Substitutions in a minibinder against a bacterial YCII-related domain protein

The starting design was a 66-residue, three-helix minibinder that laid its second and third helices against a mostly helical face of a bacterial YCII-related domain-containing protein. All structures and changes in binding described here were computed, not measured.

Target sequence: MYALALIRYRRPFEEVAPHVDEHRAYLRELKAQGLLIASGPFDPRSGGGLLLRVPDDDVHGSLDRIRDGDPFVKHSVAQYELLPWAPVIGKEDLDRL

Starting design: GPELTPEDIRAIEEHFREHPDMEEDEREYFRWIAEELRRQGNSAGLRKYLAASDAFYRRRAEAAAR

In silico complex, binder last:
């Protein structure tokens, strides 16, 4: 199952920035596990987007664990909006990643 | 907008020199964050960011040595 995560900063950027390295390391771990396809910051810099792929047998549990493991969430500097997502146009390209 | 100062650049270059295990994408992202803090005129925020990043890369290097 694909999903989108929209991350929104909830503190001033100066309070978020000290957690960025740990956050990016966490995203690299997710990518290594096959759970993250791509990520990047929004423009303007109000947060970021994650394109996720989680096991079909526990979609909501997988997404909750992904959110709860993020240093941004652990340090209360950002919030996730989790959106299970069914790509239509471009699905075959995503499947090859 | 306001650019990184010569002092900022020297601090950033020293940071990269002290952490040779940083990959190119990590260095690019570090500069991107530092530029935003400077654009906001937030010298205290930039110093906090440098300190936090220094602690993170020291911990990562120590973990890799174990």

On binder helix 2, Y29, I33 and L37 covered the target's hydrophobic F13 and V20, while D25, E26 and E36 formed salt bridges with target R24, R28 and R45, respectively. Helix 3 ran along the target from A17 to A25, with binder S53 hydrogen-bonded to target D21. In each round, the parent was the best design so far.

1. W to Y at position 32 was predicted to be neutral, and the parent stayed. This helix 2 tryptophan had lain against target P41 and R45, making a backbone hydrogen bond with the latter. Tyrosine lost P41 but still touched and hydrogen-bonded to R45, so the smaller ring apparently sufficed.

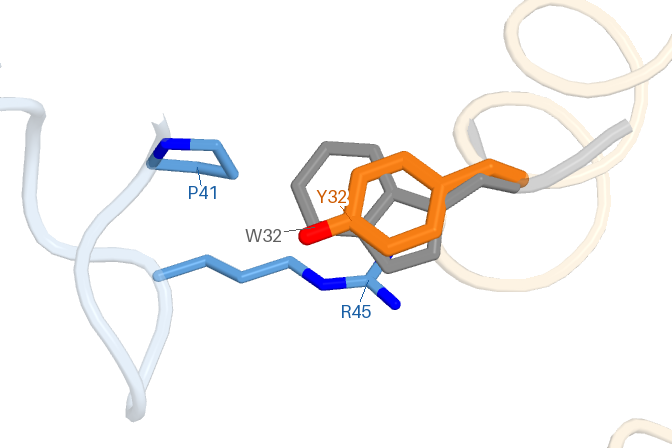
W to Y at position 32, with the old side chain in gray, the new in orange, and target P41 and R45 in blue. Here and below, any dashes link polar atoms that lie close in one sampled model; the description keeps to bonds found in a majority of the models.

2. A to R at position 52, Y to F at position 57 and R to Q at position 59 were together predicted to be strongly deleterious, and were dropped. The original helix 3 residues had met target P18, D21 and E22, respectively, but the variant could not be placed reliably. A long arginine may not have fitted where alanine sat against proline, though that substitution was not isolated.

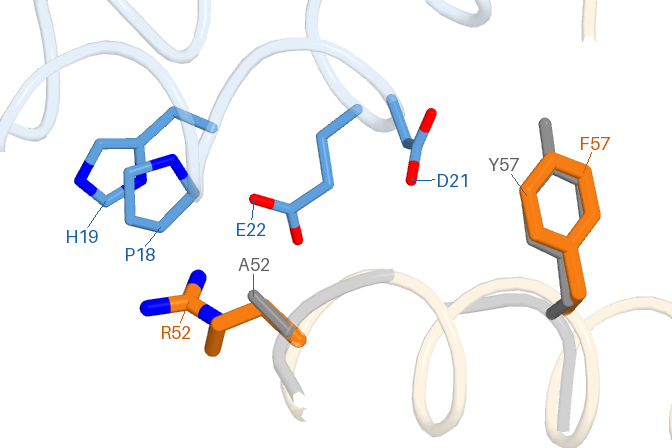
A to R at position 52 and Y to F at position 57, with target P18, H19, D21 and E22.

3. Y to W at position 49 underperformed in silico and was discarded. Either ring on helix 3 rested on target A17. Elsewhere, binder Y57 gained a hydrogen bond to target D21, but binder W32 left target P41 and binder E36 lost its packing and salt bridge with target R45. The bulkier indole may have shifted how the binder sat.

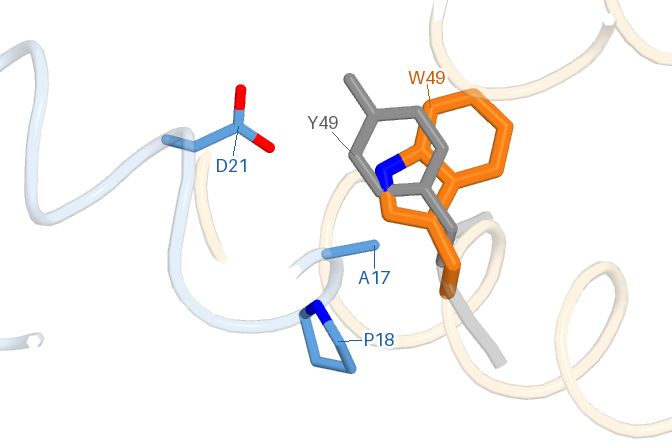
Y to W at position 49, with target A17, P18 and D21.

4. D to E at position 25, Y to G at position 29 and I to L at position 33 were expected to hurt as a set, so the parent remained. Binder E25 kept the bridge to target R24, and L33 added target A17 to its neighbours. Glycine, however, lost target V20 and only grazed R24, while binder E36 and L37 let go of target R45 and E14, respectively. Glycine leaves a gap and tends to destabilize helices, making it a plausible but unproven culprit.

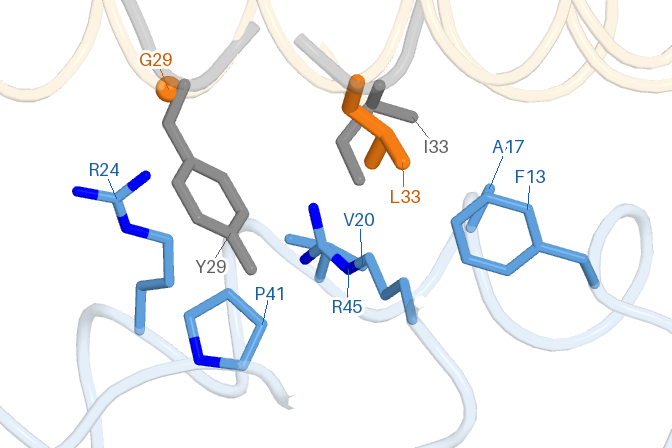
I to L at position 33 and Y to G at position 29, with target F13, A17, V20 and R24.

5. S to Q at position 53 was predicted to be very harmful and was rejected. The serine on helix 3 had hydrogen-bonded to target D21, and with glutamine no dependable binding mode emerged. Glutamine can also donate a hydrogen bond, so the likelier problem was its length in a tight space.

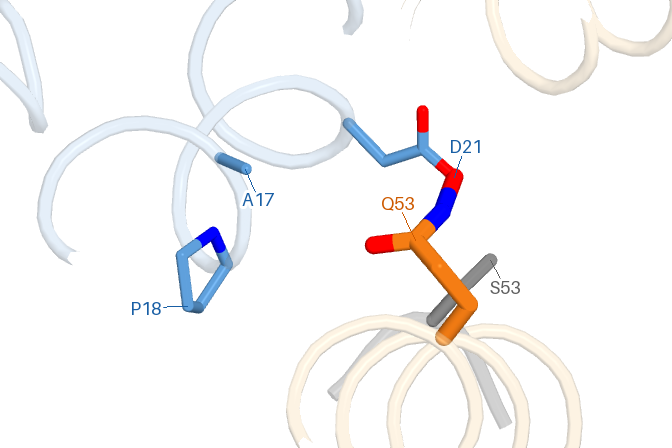
S to Q at position 53, with target A17, P18 and D21.

6. R to K at position 59 was predicted to be harmless, but did not displace the parent. Arginine had paired with target E22, whereas lysine kept the charge without a lasting partner. That salt bridge, far along helix 3, seemed to contribute little.

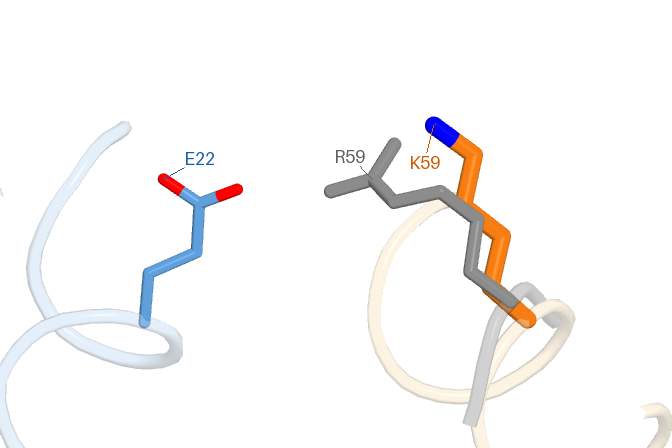
R to K at position 59, with target E22.

7. F to N at position 56 underperformed badly in silico and was set aside. The ring had stretched from helix 3 across target D21, E22 and A25, and without it the binder's placement became uncertain. A small polar amide probably could not replace that broad cover over the alanine and the carbon portions of the acids.

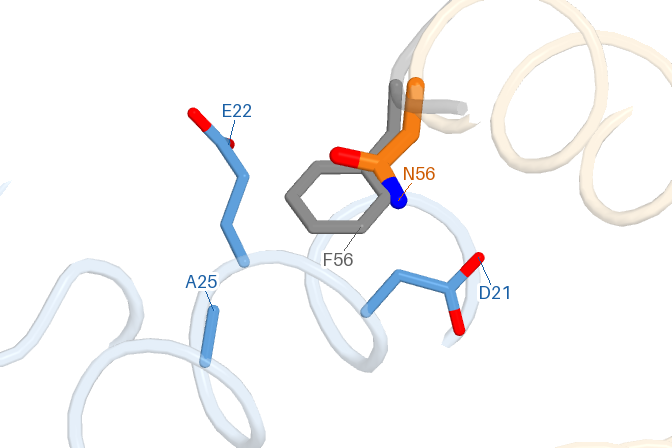
F to N at position 56, with target D21, E22 and A25.

8. D to E at position 25, E to W at position 26 and L to V at position 37 were together expected to hurt greatly, and none was kept. No trustworthy complex was obtained. Tryptophan removed the acid paired with target R28, and valine shortened the side chain touching target F13 and E14. Either could have mattered, but the three substitutions could not be disentangled.

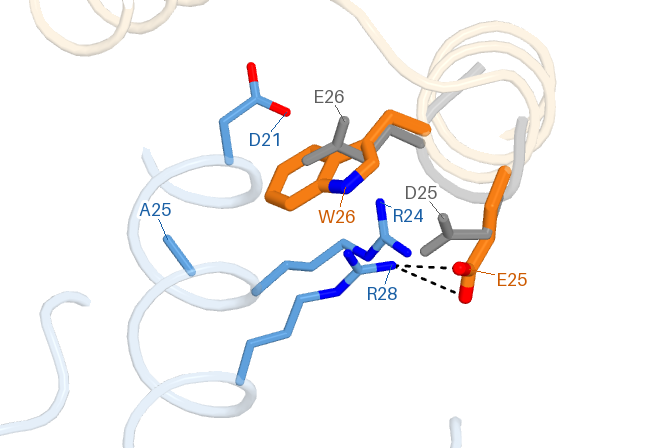
E to W at position 26 and D to E at position 25, with target D21, R24, A25 and R28.

9. E to D at position 36 was predicted to be beneficial and entered the parent. Glutamate on helix 2 had leaned on target F13 and R45 and formed a salt bridge with the arginine. Aspartate retained only the bridge. The contacts did not explain the gain, though a shorter acid may have paired with R45 at less cost in flexibility.

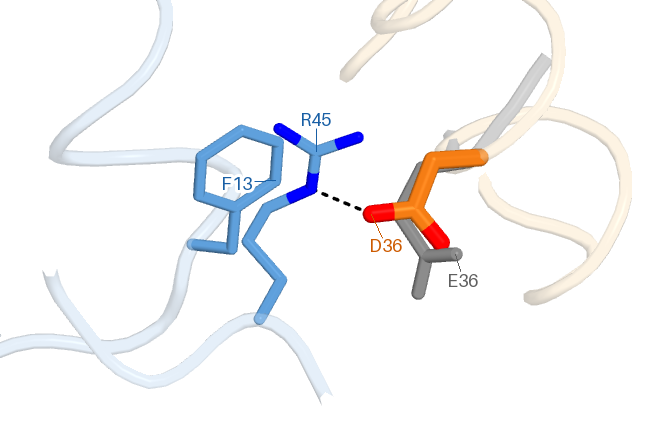
E to D at position 36, with target F13 and R45.

10. Y to E at position 29 outperformed the parent in silico and was carried forward. Tyrosine had packed against target V20 and R24; glutamate still touched V20 and formed salt bridges to both R24 and R45. An acid probably suited this spot between arginines. Nearby, target R24 traded its bridge with binder D25 for one with E26 and gained a hydrogen bond from binder Y57. Binder D36 gave up its bridge to target R45, and binder W32 lost target P41.

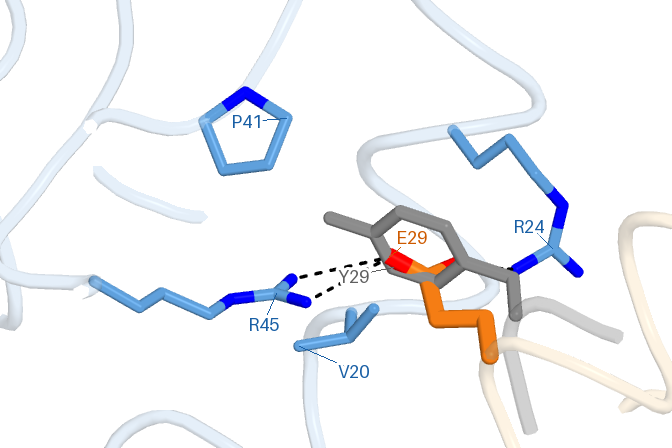
Y to E at position 29, with target V20, R24, P41 and R45.

11. H to F at position 15, L to F at position 37 and Y to F at position 57 were jointly predicted to be helpful, and all were adopted. In the parent, L37 had touched only target E14, whereas F37 also reached F13 and A17. Binder F57 stayed against target D21 but lost the hydrogen bond to R24, and position 15, on helix 1, had no persistent target contact either way. Broader hydrophobic packing at position 37 was the most visible explanation, although it was not tested alone.

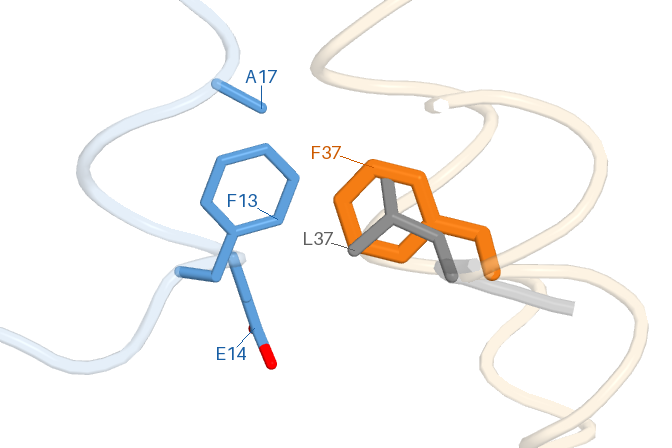
L to F at position 37, with target F13, E14 and A17.

12. K to R at position 48 was expected to make little difference, and lysine stayed. Both side chains reached from helix 3 to target P18, presumably offering a similar aliphatic stem and the same charge.

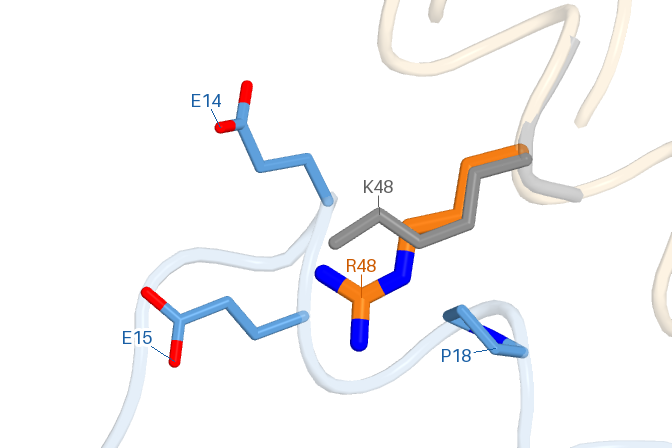
K to R at position 48, with target E14, E15 and P18.

13. I to V at position 33, F to L at position 37 and N to S at position 42 were predicted to be deleterious in combination and were not retained. Binder V33 kept target F13 but lost V20, while L37 kept the same neighbours as phenylalanine. In the binder's loop, S42 touched target E14 without asparagine's hydrogen bond. Target R24 also exchanged its bridges with binder E26 and E29 for one with D25. The smaller side chains may collectively have loosened the fit.

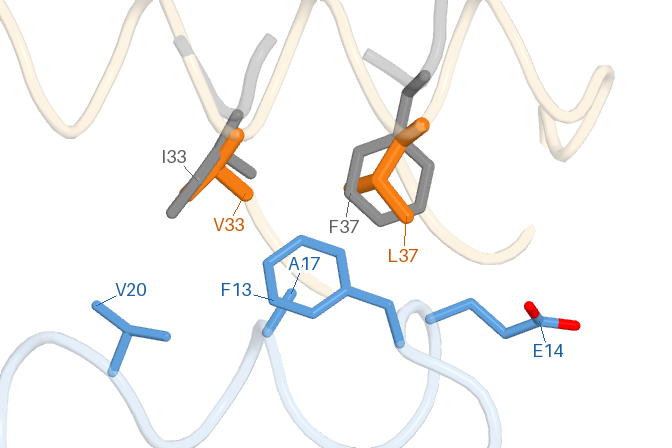
F to L at position 37 and I to V at position 33, with target F13, E14, A17 and V20.

14. D to E at position 36 was predicted to be neutral, leaving aspartate in place. By now D36 only brushed target F13, and glutamate found no stable partner. The advantage seen in round 9 had perhaps faded once binder E29 took over the pairing with target R45.

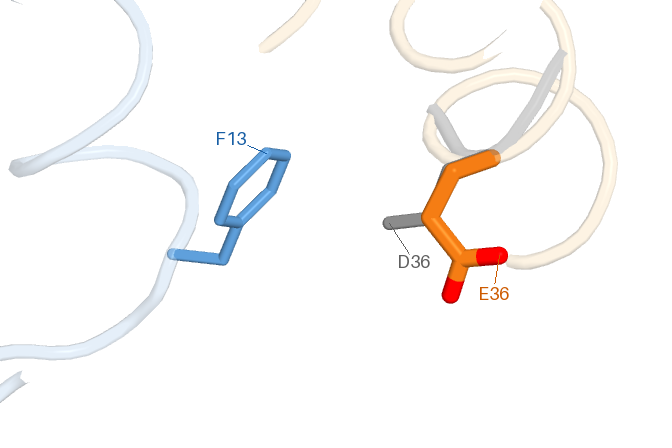
D to E at position 36, with target F13.

15. R to H at position 60 was predicted to be harmful, so arginine was kept. This helix 3 residue had sat close to the like-charged target R28, and histidine made no consistent contact. Relieving that repulsion might have seemed attractive, and the contacts did not account for the result.

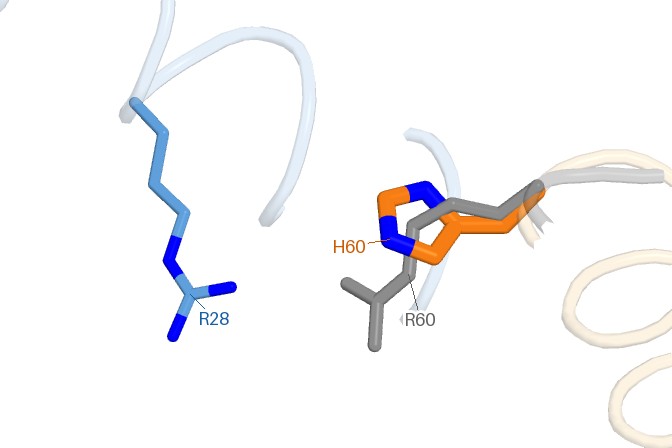
R to H at position 60, with target R28.

16. E to Y at position 29 underperformed in silico, and glutamate remained. Tyrosine lay against target V20, R24 and P41 but forfeited the salt bridges to R24 and R45. Binder D25, W32 and D36 recovered earlier contacts, while binder E26 and E23 lost bridges to target R24 and R28, respectively. As in round 10, charge pairing appeared more valuable here than aromatic packing.

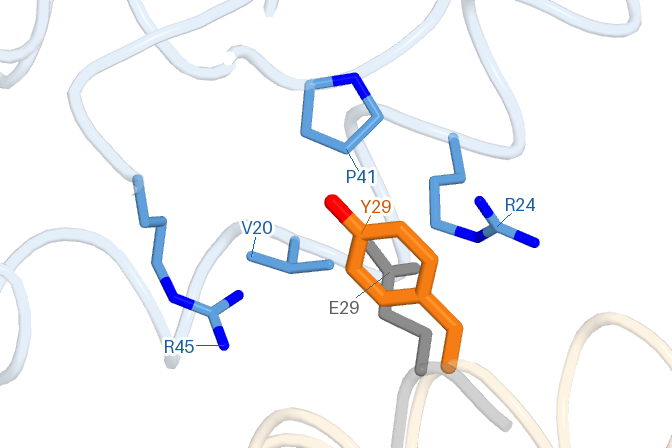
E to Y at position 29, with target V20, R24, P41 and R45.

17. E to P at position 3 performed on a par with the parent in silico and was not taken up. Neither residue engaged the target, and the binder's N-terminal loop presumably accommodated proline easily.

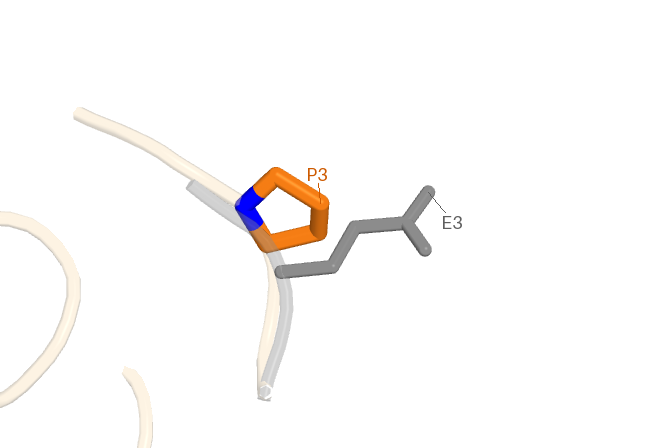
E to P at position 3, with no target residue near enough to draw.

18. E to A at position 28 was expected neither to help nor to hurt, and the parent stood. Although on binder helix 2, this position held no regular target contact with either side chain, suggesting that its charge was dispensable.

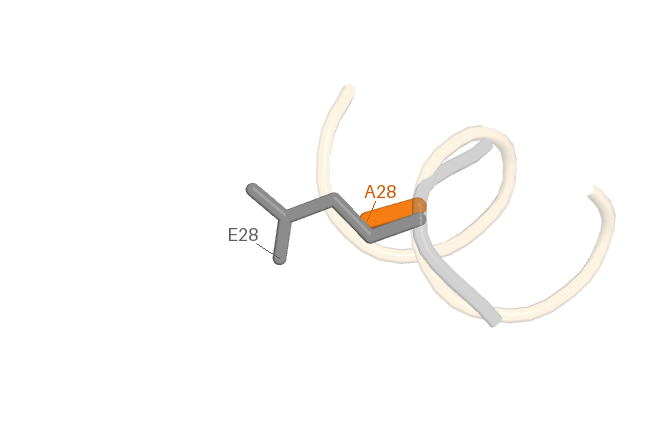
E to A at position 28, with no target residue close enough to show.

The best design was the one from round 11, which far outperformed the start in silico. It carried H to F at position 15, Y to E at position 29, E to D at position 36, L to F at position 37 and Y to F at position 57, and its interface was modelled with confidence.

Final design: GPELTPEDIRAIEEFFREHPDMEEDEREEFRWIAEDFRRQGNSAGLRKYLAASDAFFRRRAEAAAR

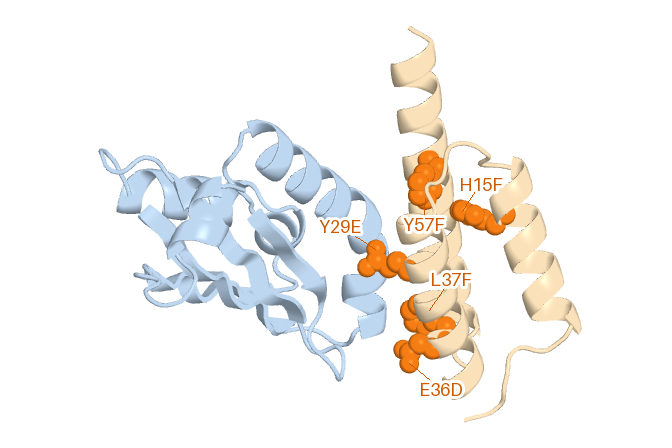
The final complex, with the target in pale blue, the binder in pale orange, and side chains that differ from the start as orange spheres.

On binder helix 2, the predictions favored acids facing the target's arginines, most clearly glutamate at position 29 between target R24 and R45. Binder E26 bridged target R24 and R28, with D25 and the loop residue E23 also pairing with R28. Beside these charges, the favored design covered the target patch of F13, A17 and V20 with an aromatic at position 32 and bulky hydrophobics at 33 and 37, while binder N42 hydrogen-bonded to target E14. The evidence for positions 26, 33, 37 and 42 came only from combined substitutions.

On helix 3, the predictions favored a small hydrogen-bonding serine at position 53, phenylalanine at 56, tyrosine over tryptophan at 49 and, for unclear reasons, arginine over histidine at 60. They argued against a longer side chain at 53 and a small polar one at 56, and more tentatively against bulk at 52 or shrinking the hydrophobic residues of helix 2.